# A minibinder against a Streptomyces RNA 2',3'-cyclic phosphodiesterase

This site on a Streptomyces RNA 2',3'-cyclic phosphodiesterase asks a binder to satisfy several kinds of chemistry at once. Positively charged arginines lie among histidines, threonines and aromatic rings, and covering the nonpolar surfaces risks taking water away from the polar groups beside them. All structures and binding outcomes here come from computation, and none has been measured.

Target sequence: MRTFSALLPPTDALDQLADAIAPLSGHSVDEERLRWSDRANWHLTLAFYGETEEYRLPALDEGLTRAARGVEPFTLRLVGAGAFGRRHLWVGVGGALEPLHRLAAASAVAGRAAGTPGGTPHDAYRPHLTVAYGRGSGRDLDRPLAALAAFEGREWTASSLVLMGAEDRPGEGTRYHVRESWRLGAANGRA

Starting binder, 90 residues: KYFVYDADTENKTEITEEEYNEVVDKAKKKINKAIQIEVDDMPLYFEYKEVDGDEPVIVAYGPDGGEFSAKIGEDEDGNPMLVLKDPDDQ

Each step makes its substitutions in the baseline, meaning the best design so far, and is compared with it.

## The central strand and surrounding loops

Step 1 makes G65L and G66E in the binder, and the modelled interaction gets stronger. G65 offers only a backbone hydrogen bond to target R2, whereas leucine rests against target F4 and F48. G66 grazes target Y176, whereas glutamate lies along target H88 and Y133 and hydrogen-bonds to H88. Binder D64 switches its hydrogen bond from target H88 to H43. Both side chains plausibly fill space that glycine leaves empty, though their effects cannot be separated. The pair enters the baseline.

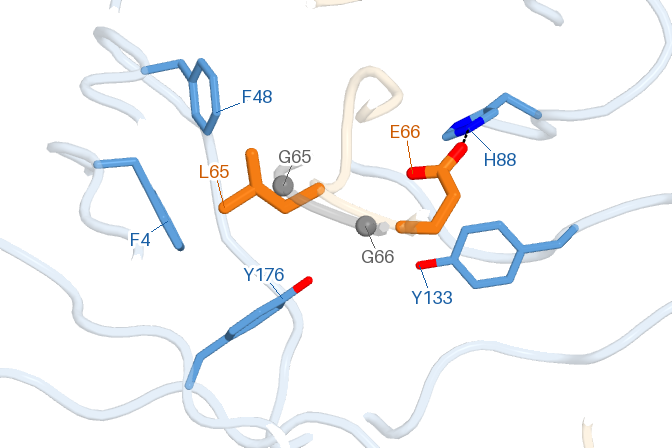
G65L and G66E, with old side chains in gray, new ones in orange, and target F4, F48, H88, Y133 and Y176 in blue. In every panel, a dashed line is a polar contact in that particular model; only those that persist from model to model count as bonds in the text.

Step 2, E66Q, is predicted to impair binding and is dropped. The glutamate engages target H88 and Y133, but with glutamine the binder cannot be placed reliably. Because the side chains are nearly the same size, the negative charge or its way of accepting hydrogen bonds probably matters here.

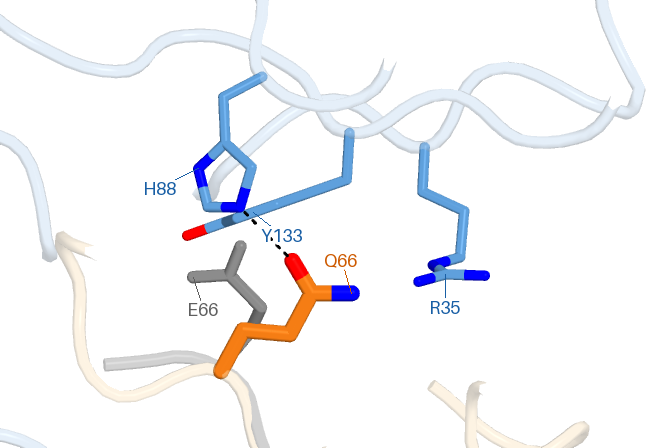
E66Q beside target R35, H88 and Y133.

Step 3 combines N32E with D89N, and the modelled interaction gets weaker. In the baseline, binder N32 leans on target P117 and binder D89 forms a salt bridge with target R135. The variant's placement is too uncertain to show whether adding a charge in one loop or removing it from the other is responsible. Neither is kept.

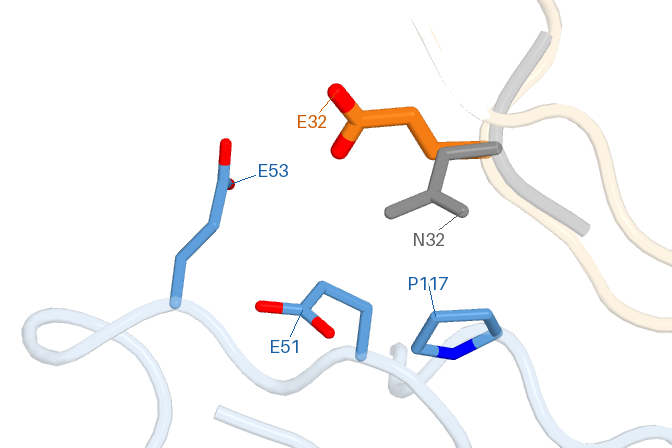
N32E, laid onto the earlier design's pose, with target E51, E53 and P117.

In step 4, D64V and E66N are predicted to be very harmful, and the baseline stands. Binder D64 normally hydrogen-bonds to target H43 and Y133, and binder E66 to target H88. No dependable structure emerges, but valine cannot make side-chain hydrogen bonds and asparagine is shorter than glutamate and neutral, so disruption of this polar network is a likely cause.

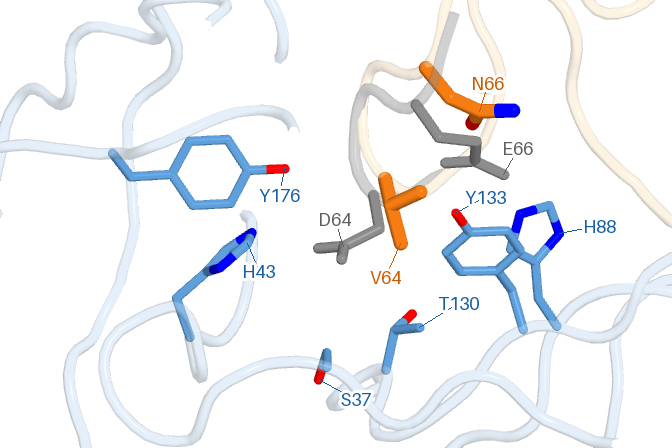
D64V and E66N among target S37, H43, H88, T130, Y133 and Y176.

Step 5 introduces N32Q and D86L, which weaken the modelled interaction and are discarded. Glutamine only skims target P117 and E51, where asparagine sits against the proline. Leucine still touches target R87 but gives up the aspartate's salt bridges to target R87 and R135. Lost charge pairing may explain the result, although the contacts of binder D64 and E66 also shift.

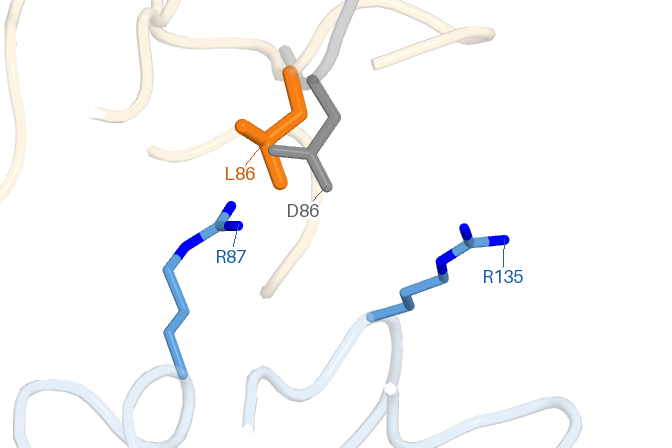
D86L with target R87 and R135.

## The aromatic patches and neighbouring arginines

Step 6, N11Q with M42Q, is predicted to impair binding severely and is not adopted. In the baseline, binder N11 lies against target R86, and binder M42 nestles among target F84, R87 and H88. The variant has no trustworthy bound arrangement. A polar amide may be a poor replacement for methionine against an aromatic ring, but N11Q could also contribute.

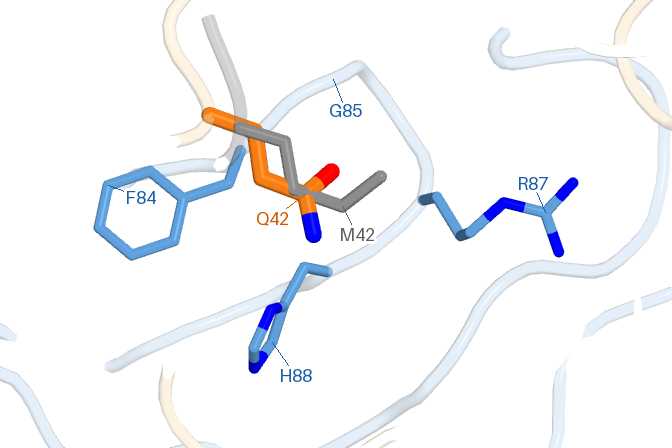
M42Q near target F84, G85, R87 and H88.

With E38A and L65I in step 7, the modelled interaction gets weaker, so the baseline is unchanged. Alanine loses the glutamate's salt bridge to target R126 and finds no stable partner. Isoleucine still meets target F4 and F48 and adds contacts with target Y176 and R2, but binder E66 loses its hold on target H88. Either the missing salt bridge or a disturbance of the strand by the β-branched isoleucine could be the cause.

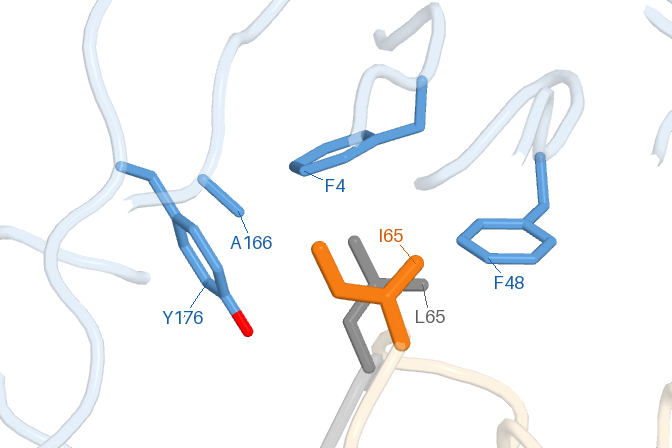
L65I with target F4, F48, A166 and Y176.

Step 8 pairs N32A with E66N and is predicted to be harmful, so neither is retained. The side chains that meet target P117, H88 and Y133 are shortened, and the complex can no longer be modelled with confidence. This agrees with step 2 in suggesting a need for glutamate at binder position 66, although N32A may share the blame.

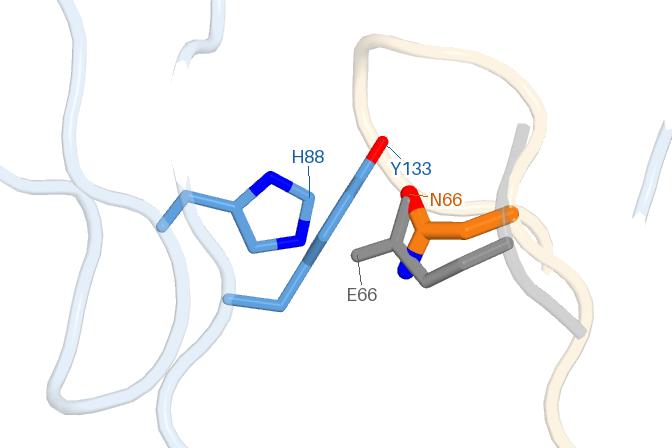
E66N beside target H88 and Y133.

Step 9 makes D8Y and K33L, and the modelled interaction gets much weaker. Binder D8 forms a salt bridge with target R87, while binder K33 hardly reaches target P117. The variant's geometry is unresolved, but exchanging a paired carboxylate for a bulky neutral ring seems the likelier cause. Both substitutions are dropped.

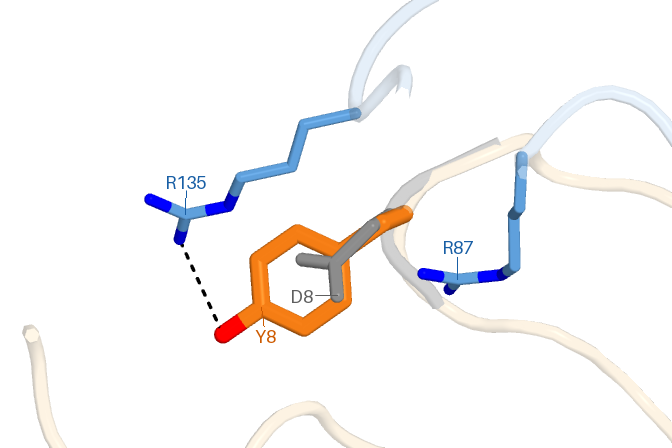
D8Y with target R87 and R135.

## Binder loops along the target surface

In step 10, A34I and D89N are predicted to improve binding, and both join the baseline. Isoleucine preserves alanine's backbone hydrogen bond with target P117 and adds side-chain contact with target F48, P117 and G118. Asparagine gives up the salt bridge to target R135, leaving only a glancing contact. The added nonpolar packing is the more plausible source of the gain, particularly as D89N also appears in the weaker variant of step 3.

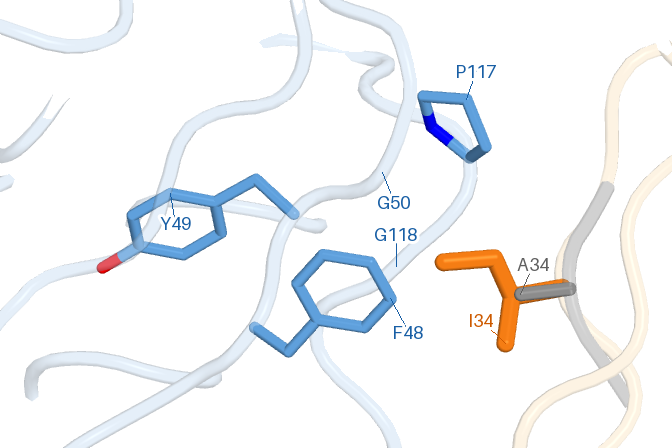
A34I among target F48, Y49, G50, P117 and G118.

Step 11, D64W with N89W, weakens the modelled interaction and is set aside. Binder W64 touches target S37, T130 and Y133 but lacks the aspartate's hydrogen bonds to target H43 and Y133. Binder W89 spreads across target R35, Y133, G134 and R135, well beyond the asparagine's reach, while binder D86 loses its salt bridge to R35. Covering more surface apparently fails to repay the lost polar interactions.

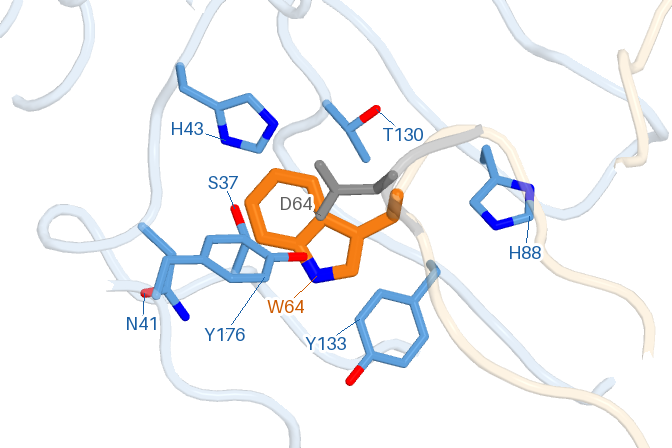
D64W surrounded by target S37, N41, H43, H88, T130, Y133 and Y176.

Step 12 brings K33A and D41M, which are predicted to impair binding and are not kept. Both positions are marginal before and after, binder 33 near target P117 and binder 41 near target F84 and R126. Elsewhere, binder E47 loses its hydrogen bond to the backbone of target E51, amid other gains and losses. The contacts offer no clear explanation.

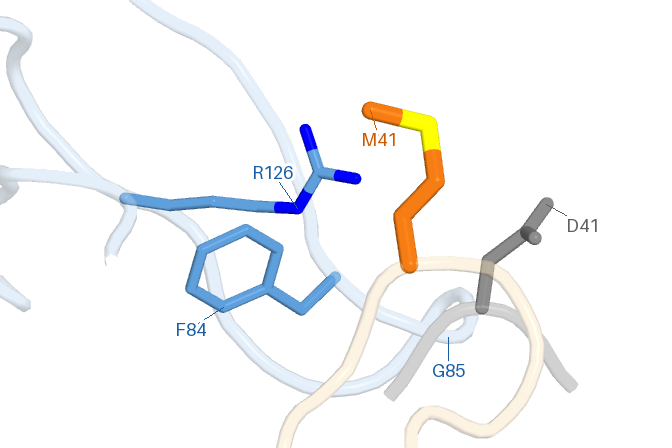
D41M near target F84, G85 and R126.

I34W and P43M, in step 13, are predicted to be harmful, leaving the baseline as it is. Tryptophan retains the isoleucine's contacts and extends to target Y49 and G50, while methionine meets target H122 in place of the proline's partner, target F84. Binder N32, E47 and Y61 lose contacts with target P117, E51 and F48, respectively. The large ring may crowd these neighbours, or removing the proline may alter the binder's strand.

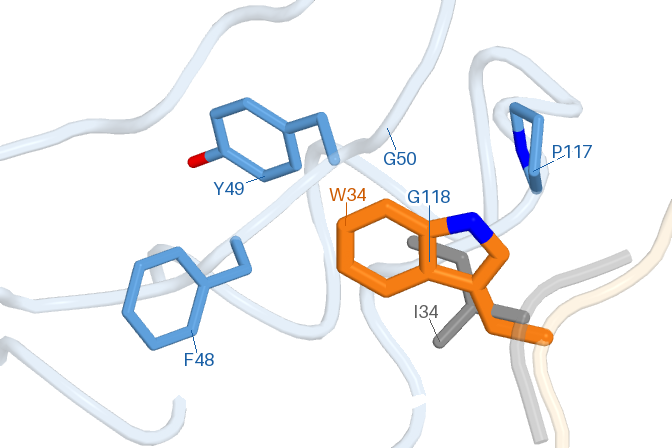
I34W with target F48, Y49, G50, P117 and G118.

## The central strand and the interface edges

Step 14 makes F68L alone, and the modelled interaction gets stronger. Phenylalanine lies against target R87, which leucine only brushes, and binder D41 gains a salt bridge with target R126. The local contact does not explain the gain, though a smaller side chain may let the binder settle differently. F68L is carried forward.

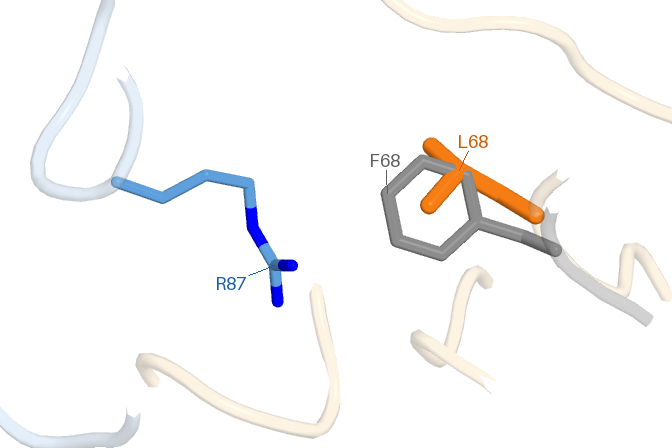
F68L beside target R87.

Step 15, I34L with D88N, is predicted to be harmless but of no clear benefit, so the baseline stays. Leucine reproduces the isoleucine's contacts with target F48, G50, P117 and G118, including the backbone hydrogen bond. Binder position 88 remains at the fringe, near target R35. Either aliphatic side chain appears to fit position 34.

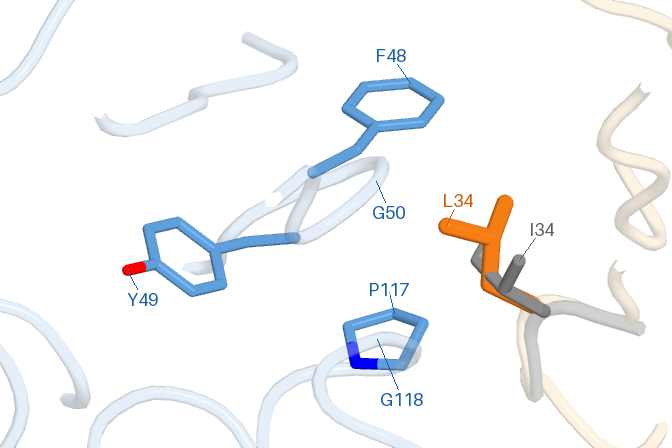
I34L among target F48, Y49, G50, P117 and G118.

Step 16 combines Q36E with L65E and is predicted to be helpful, so both are kept. Binder E36 rests against target H122, where glutamine has no lasting contact in the baseline. Binder E65 preserves the leucine's contacts with target R2, F4, T45 and F48 and adds hydrogen bonds to target H43 and T45. Its methylene groups probably stand in for leucine while its carboxylate satisfies nearby polar groups. Binder D40 also gains a backbone hydrogen bond with target G85, and binder D41 loses its salt bridge, so neither substitution can take sole credit.

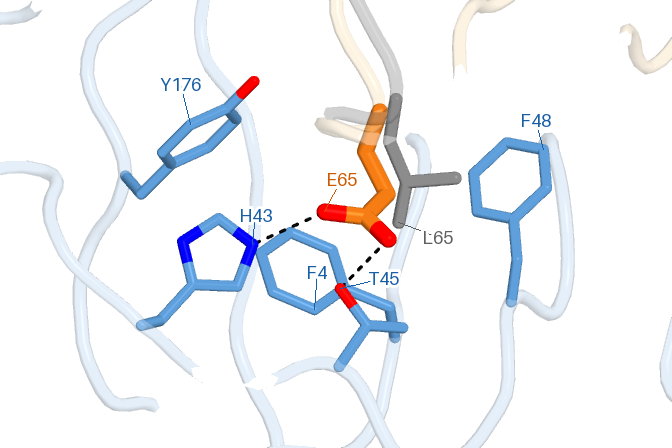
L65E with target F4, H43, T45, F48 and Y176.

## The whole interface

The best design carries A34I, Q36E, G65E, G66E, F68L and D89N. Its modelled interaction is much stronger than the starting binder's, and its interface is predicted with confidence.

Final sequence: KYFVYDADTENKTEITEEEYNEVVDKAKKKINKIIEIEVDDMPLYFEYKEVDGDEPVIVAYGPDEEELSAKIGEDEDGNPMLVLKDPDNQ

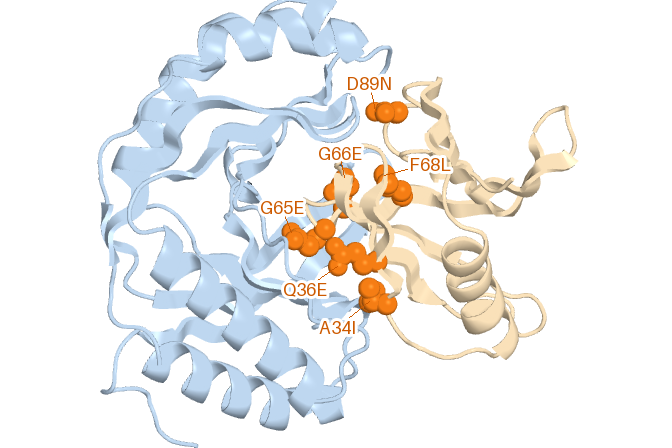
The final complex, with the target in pale blue, the binder in pale orange and side chains that differ from the start as orange spheres.

The predictions favor an acidic centre at binder positions 64 to 66, with carboxylates that hydrogen-bond to target H43, T45, H88 and Y133. The case for binder E66 is the clearest, since even glutamine falls short. Position 65 appears to suit a side chain that covers target F4 and F48 and also reaches their polar neighbours.

Around that centre, they favor a medium-sized aliphatic residue at binder position 34 and leucine over phenylalanine at 68. They also support keeping binder M42 against target F84, binder N32 against target P117, and the acidic binder residues D8, E38 and D86 opposite target arginines, although that evidence comes from paired substitutions. The charge at binder position 89 appears dispensable. The changes to avoid, on these predictions, are neutralizing the central carboxylates at 64 and 66, making position 42 polar, and placing tryptophan at 34 or 64, where extra contact comes with the loss of existing interactions.